# A minibinder for the DUF1643 domain-containing protein of Gluconobacter cerinus

Target sequence: GWGVMGMKAVISECGTYRYRLERTVGEGSKTVVWIMVNPSTADHQQDDATIRRLIGFTRRLGGGRLVVVNKFAFRATDVAELEDAVDPAGPDNESHIVAAMKEADLCVVGWGKLDKLPLSLRNAYDSVCKIAADIDMPLTCLAINKDGSPRHPLFVSSDAELLPWPAPTEGRP

Starting binder: MSRRDRLDRELERLALRLSRELAAVSRRERRFTLAEVKAQAIIIFFNTIAIARSAGDSSPEARERIARRLVRRDFG

Predicted complex (target, then binder):
């Protein structure tokens, strides 16, 4: 059992980082892994708007369990705050991303527009792509922004279809 | 195993089979790699479930119709 509402979080001892959030969200057999920018400030059993949106999408897709990991595990309300963090990803974060991808039936990315990030951090998602390639895990998203980034699920309609990510070249699915 | 789990497995098999059939033609024409076909089969599986649920009809017949439409759209 996953306790109340099936929730489990992996938070660093000092509380600075949330490496992983898990929720049982229905009876479906599939695990949907979401790779986002950074955790919201919700750190207990309450859902914030992002988590509620992910629950809805996971259920619509037939998933019974969702797992959220982030490129930056640093807990912040605004992504601009990541510039001030000494280590915005977090020392244990990459191992949590790898573990989540390995258990995924579907891996969805949704970290949002790159111009919201400090300049020094805008290529950070290359590591997520490398991990996915190394374990042969296809990445998907719900929409693609003009800059090629995967759109944050808060800004996607509830009936959006999954798309491959990054966008396929020339006529490929 | 629940009825939903059985139906989901049937849909996975259908999506993979249809994708392989189109991939065989596509490899002859060199349009798609095997990795691309496998990735798209996963996408078709989950989109089929989502579309069927939104339409209020998750029967095997509806899922097959939706999956075949998505295969034609994505590979055709």
């Amino acid at each position: 059992g996953w306790g109340v509402m099936g929730m489990k979080a992996v938070i660093s001892e000092c509380g600075t980082y949330r490496y992983r959030l898990e929720r049982t969200v229905g009876e479906g057999s599939k695990t949907v892994v979401w790779i986002m920018v950074n955790p919201s400030t919700a750190d207990h059993q309450q859902d914030d708007a992002t988590i509620r949106r992910l629950i809805g999408f996971t259920r619509r897709l037939g998933g019974g369990r969702l797992v959220v990991v982030n490129k930056f595990a640093f807990r912040a309300t605004d992504v601009a705050e990541l510039e001030d963090a000494v280590d915005p990803a977090g020392p244990d974060n990459e191992s949590h991303i790898v573990a989540a991808m390995k258990e995924a039936d579907l891996c969805v990315v949704g970290w949002g527009k790159l111009d919201k990030l400090p300049l020094s951090l805008r290529n950070a998602y290359d590591s997520v792509c490398k991990i996915a390639a190394d374990i042969d895990m296809p990445l998907t998203c719900l929409a693609i922004n003009k800059d090629g980034s995967p759109r944050h699920p808060l800004f996607v309609s509830s009936d959006a279809e999954l798309l491959p990510w990054p966008a396929p070249t020339e006529g490929r699915p | 195993m629940s009825r939903r789990d059985r139906l989901d497995r049937e849909l996975e098999r259908l999506a993979l089979r249809l994708s392989r059939e189109l991939a065989a033609v596509s490899r002859r024409e060199r349009r798609f790699t095997l990795a691309e076909v496998k990735a798209q089969a996963i996408i078709i599986f989950f989109n089929t479930i989502a579309i069927a649920r939104s339409a209020g009809d998750s029967s095997p017949e509806a899922r097959e119709r939706i999956a075949r439409r998505l295969v034609r759209r994505d590979f055709g």

All structures and outcomes described here are computed predictions, and none has been tested experimentally.

## Along helix 2

In models of the complex, the I42K variant bound far less favorably than the starting design, our initial baseline. The binder's I42, on helix 2, had rested against the target's P138, and with lysine there no reliable binding pose emerged. A flexible, charged side chain was probably a poor partner for the nonpolar proline ring.

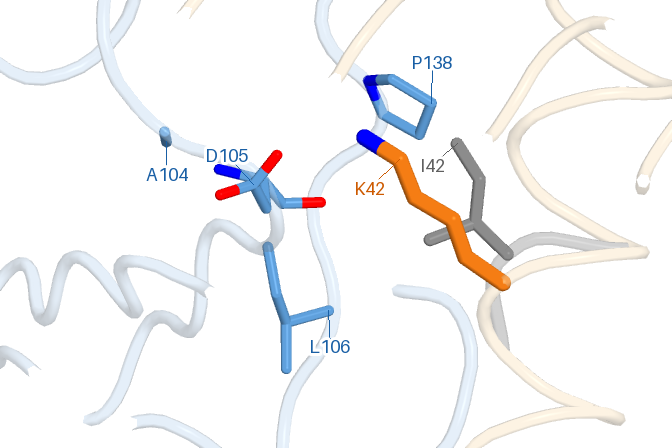
I42K laid onto the baseline pose near the target's L106 and P138, with the old side chain gray, the new one orange and target residues blue. Dashes in these pictures mark polar contacts in a single prediction; the text goes by what most predictions agree on, which may be fewer bonds.

Of the baseline and the Q40Y variant, the better predicted binder was the baseline, by a wide margin. The binder's Q40 had only grazed the target's P164 and P173. Tyrosine left the complex without a dependable arrangement, perhaps because its large, rigid ring did not fit there.

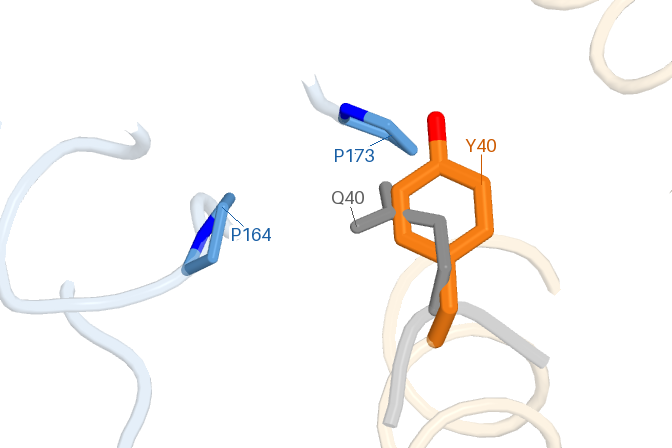
Q40Y laid onto the baseline pose, with the target's P164 and P173.

Bearing Q40L instead, the binder was predicted to bind more strongly, and this variant became the baseline. The leucine itself kept no consistent contact with the target. One turn away, however, the binder's K38 gained a hydrogen bond to the backbone of the target's D136 and settled against P138. The benefit therefore looked indirect: leucine favors helices and is less bulky than tyrosine, so it may have helped seat helix 2.

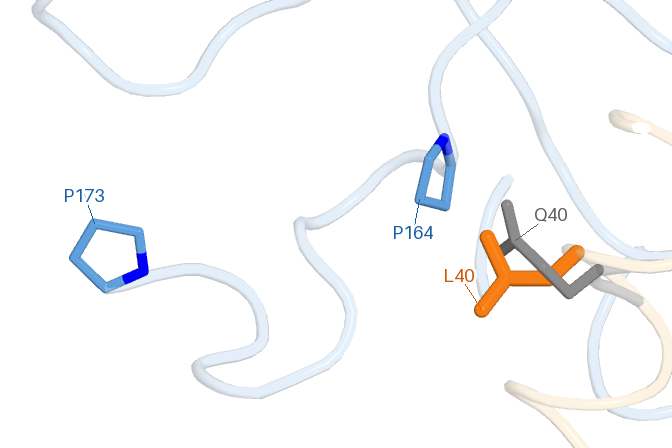
Q40L with the target's P164 and P173.

With R53F, the modelled association deteriorated sharply. The binder's R53, farther along helix 2, had only brushed the target's R59 and R60, yet phenylalanine gave no trustworthy pose. Such light contact did not explain the loss, though an exposed aromatic ring may have suited this polar edge poorly.

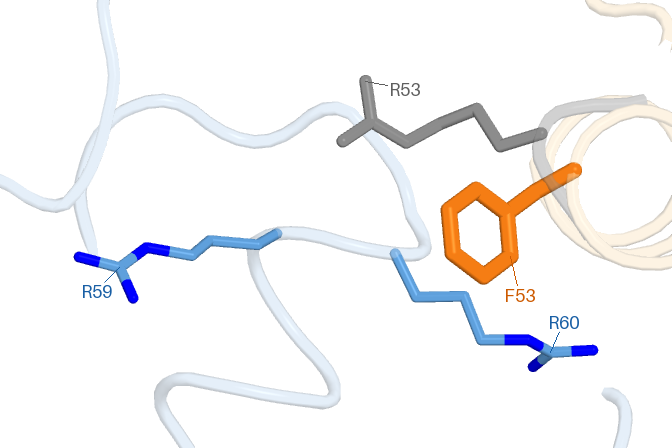
R53F laid onto the baseline pose, with the target's R59 and R60.

For predicted binding, K38Y was very harmful. The binder's K38 had made a salt bridge and a backbone hydrogen bond with the target's D136 while lying against P138. With tyrosine, the model could not place the binder with confidence. Losing the positive charge and flexible reach toward D136 was a plausible cause.

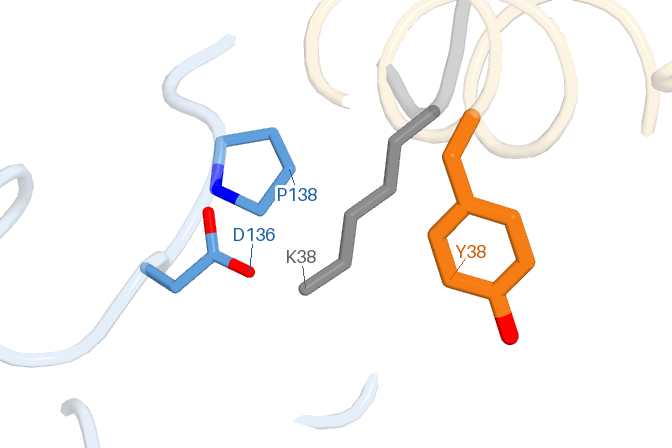
K38Y laid onto the baseline pose, with the target's D136 and P138.

## Acidic side chains on helices 1 and 2

The E12F variant was expected to keep roughly the affinity of the baseline, and the edit was not carried forward. The binder's E12, on helix 1, had formed a salt bridge with the target's K30. Phenylalanine found no lasting contact, but the binder's D5 gained a hydrogen bond to the target's S29, which may have offset the loss.

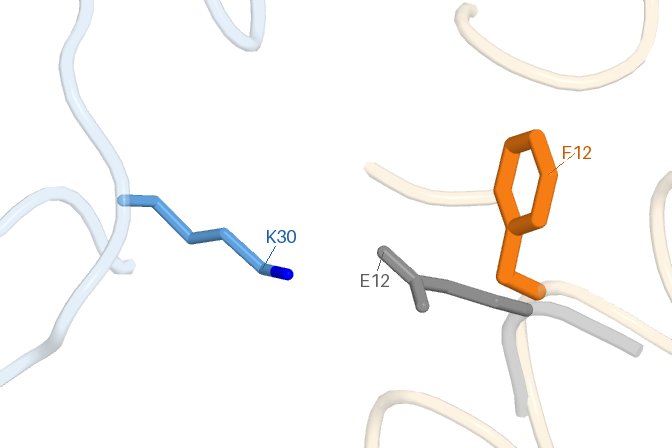
E12F with the target's K30.

In the computed complex, the E12I variant bound less favorably than the baseline. Isoleucine replaced the salt bridge with only a glancing touch on the target's K30. Since phenylalanine had been tolerated, the missing charge could not be the whole story. No compensating hydrogen bond appeared this time, and a beta-branched side chain may also have suited the helix less well.

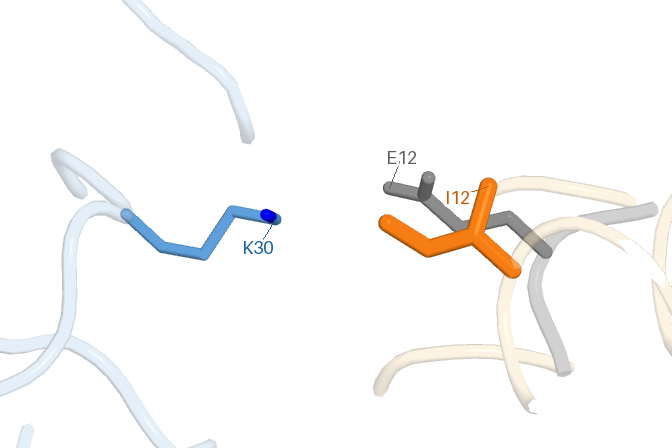
E12I with the target's K30.

Between the baseline and the E36D variant, the predictions strongly preferred the baseline. The binder's E36, on helix 2, had paired with the target's R172 in the starting design but had no stable partner in this baseline. Even so, shortening it to aspartate left no credible pose. The contacts offered no explanation, although aspartate is a poorer helix former than glutamate.

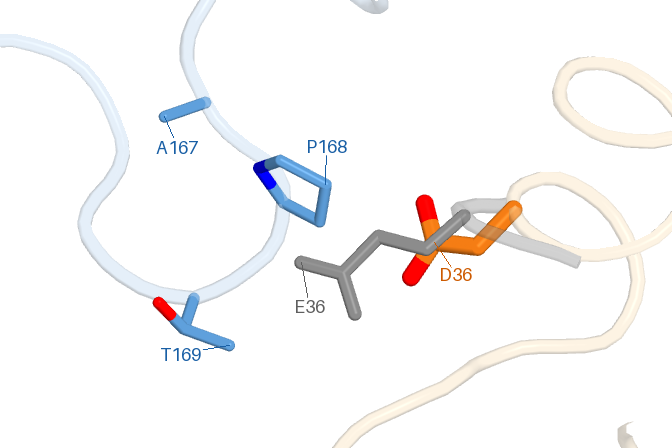
E36D laid onto the baseline pose, with the target's A167, P168 and T169.

Carrying E12R, the binder was predicted to bind much less strongly. The salt bridge to the target's K30 vanished, and arginine made no steady contact in its place. On helix 2, the binder's I49 and A50 also came away from the target's L61. Repulsion from K30 may have shifted the binder, which would fit this charge reversal faring worse than either neutral replacement.

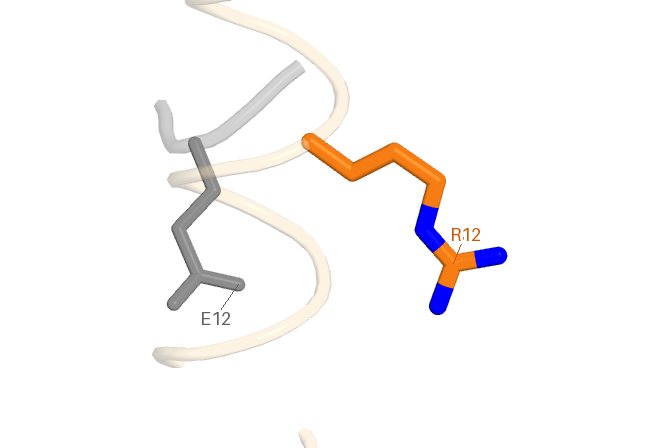
E12R with the baseline binder laid onto the new pose, where no target residue is close enough to be drawn.

## The middle of helix 2

With A39F, the modelled association improved, and this variant, which retained Q40L, became the baseline. The binder's A39 had reached only the target's P138, whereas phenylalanine extended across P138, T140 and P164. Aromatic rings pack well against prolines, and the wider nonpolar coverage probably accounted for the gain. It came even though the binder's K38 lost its hydrogen bond to the target's D136 backbone, and both K38 and I42 lifted off P138.

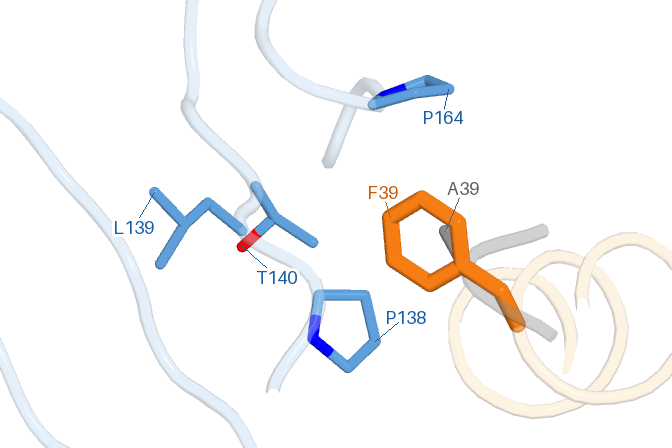
A39F with the target's P138, L139, T140 and P164.

For computed binding, T48V was severely detrimental. The binder's T48 had no persistent contact with the target, and valine is nearly the same shape, yet no convincing pose was found. The interface did not account for this; the threonine hydroxyl may have mattered within the binder's own fold.

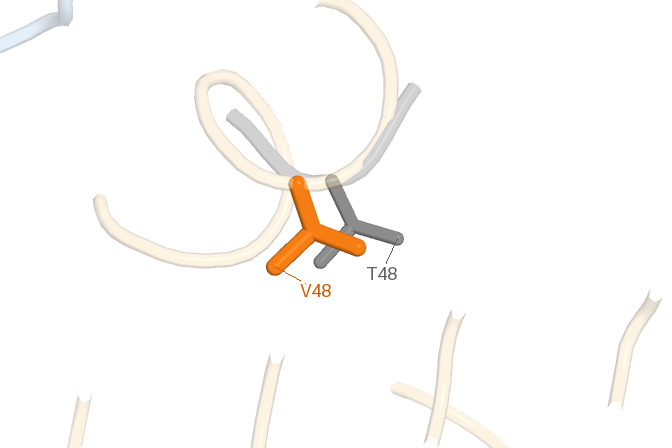
T48V laid onto the baseline pose, with no target residue close enough to be drawn.

## The start of helix 1

The R4Q variant was predicted to lose affinity. The binder's R4 had lightly touched the target's E27 and G28, and glutamine did not maintain even that. A loose attraction between the arginine and E27 may have been worth keeping.

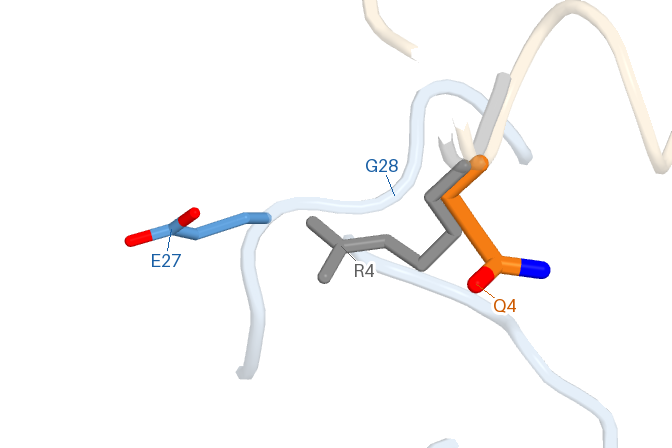
R4Q with the target's E27 and G28.

As modelled, the D5E variant bound far less favorably than the baseline. The binder's D5 had just skimmed the target's S29, and the longer glutamate held no regular contact. With the charge unchanged, so small a difference in contacts did not explain so large a drop.

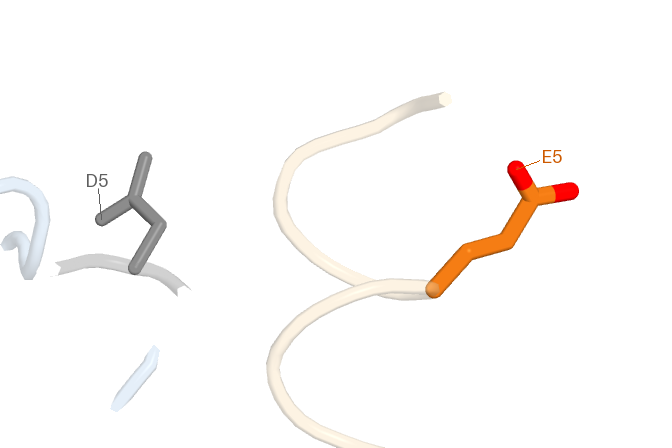
D5E with the baseline binder laid onto the new pose, where no target residue is close enough to be drawn.

## The binder's loop and the nearby helix 2 face

Of the baseline and the E29Y variant, the better predicted binder was the baseline. The binder's E29, in the loop before helix 2, had no steady partner on the target, and tyrosine only grazed the target's G171. The binder's F32 and E36 regained their original contacts with the target's P173 and R172, respectively. These additions left the poorer result unexplained, and showed that extra contacts need not improve a design.

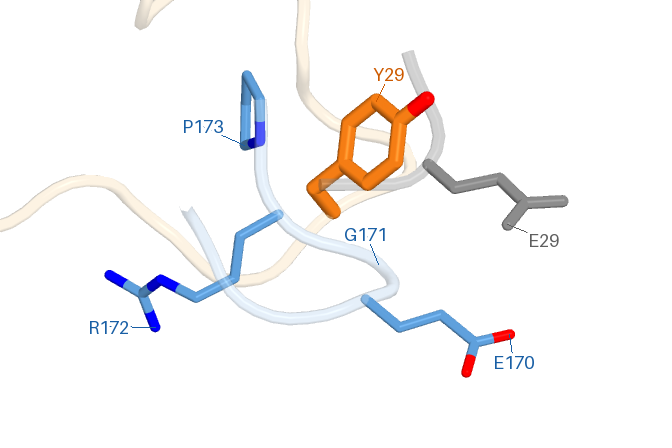
E29Y with the target's E170, G171, R172 and P173.

Bearing F39I, the binder was expected to bind less strongly. Isoleucine met the same target residues as phenylalanine: P138, T140 and P164. The binder's K38 also recovered its salt bridge and backbone hydrogen bond with the target's D136, and its F32 lay against the target's P173. Presumably a broad, flat ring covered the proline surface better than a smaller branched chain, by more than those gains could repay.

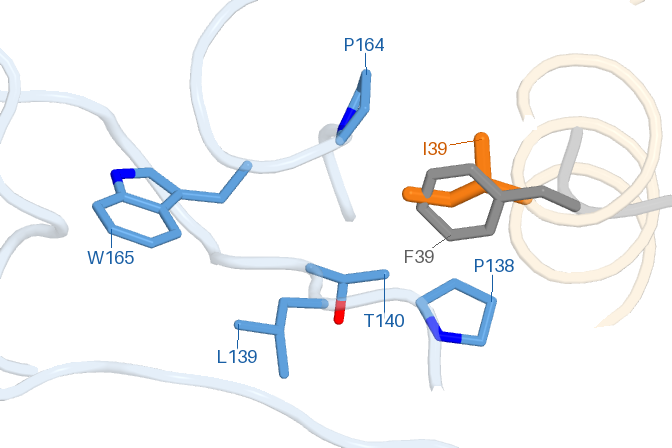
F39I with the target's P138, T140 and P164.

## What this target wants from a binder

The best design overall was A39F/Q40L, with a confidently modelled interface and better predicted binding than the starting design.

Final binder: MSRRDRLDRELERLALRLSRELAAVSRRERRFTLAEVKFLAIIIFFNTIAIARSAGDSSPEARERIARRLVRRDFG

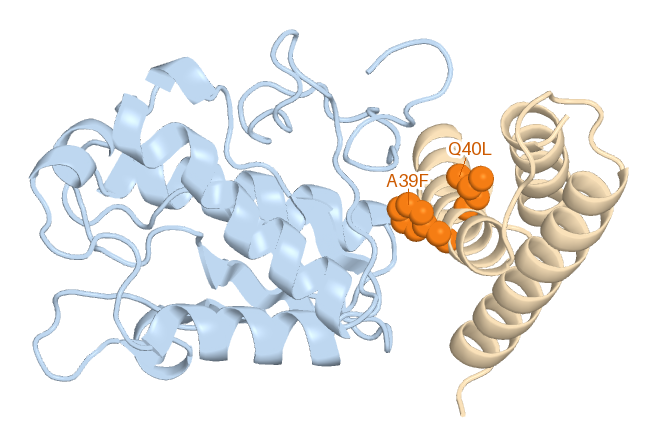
The whole final complex, with the target pale blue, the binder pale orange and the side chains changed by A39F/Q40L as orange spheres.

The predictions favored a largely nonpolar face on helix 2. The binder's F39 and I43 covered the target surface formed by P138, T140, L162 and P164, with phenylalanine preferred to alanine or isoleucine at 39. The binder's F46 lay among the target's K30, L61, D105, L106 and L162, flanked by F45 on K30, I49 on L61 and A50 on R60. Apart from 39, these positions were not varied, so their importance was inferred from the structure alone.

Polar contacts bordered this face. The binder's N47 hydrogen-bonded to the backbone of the target's L162 and its S54 to R60, while its R53 lay against R60. Its E12 and R73 formed salt bridges with the target's K30 and E161, respectively, although phenylalanine was tolerated at 12.

The models also favored leucine at binder position 40, apparently for an indirect effect. They disfavored a positive charge at 12 or 42, isoleucine at 12, and the aromatic replacements tried at 29, 38, 40 and 53. Even the modest edits R4Q, D5E, E36D and T48V were costly, so a residue with little or no target contact should not be assumed free to change.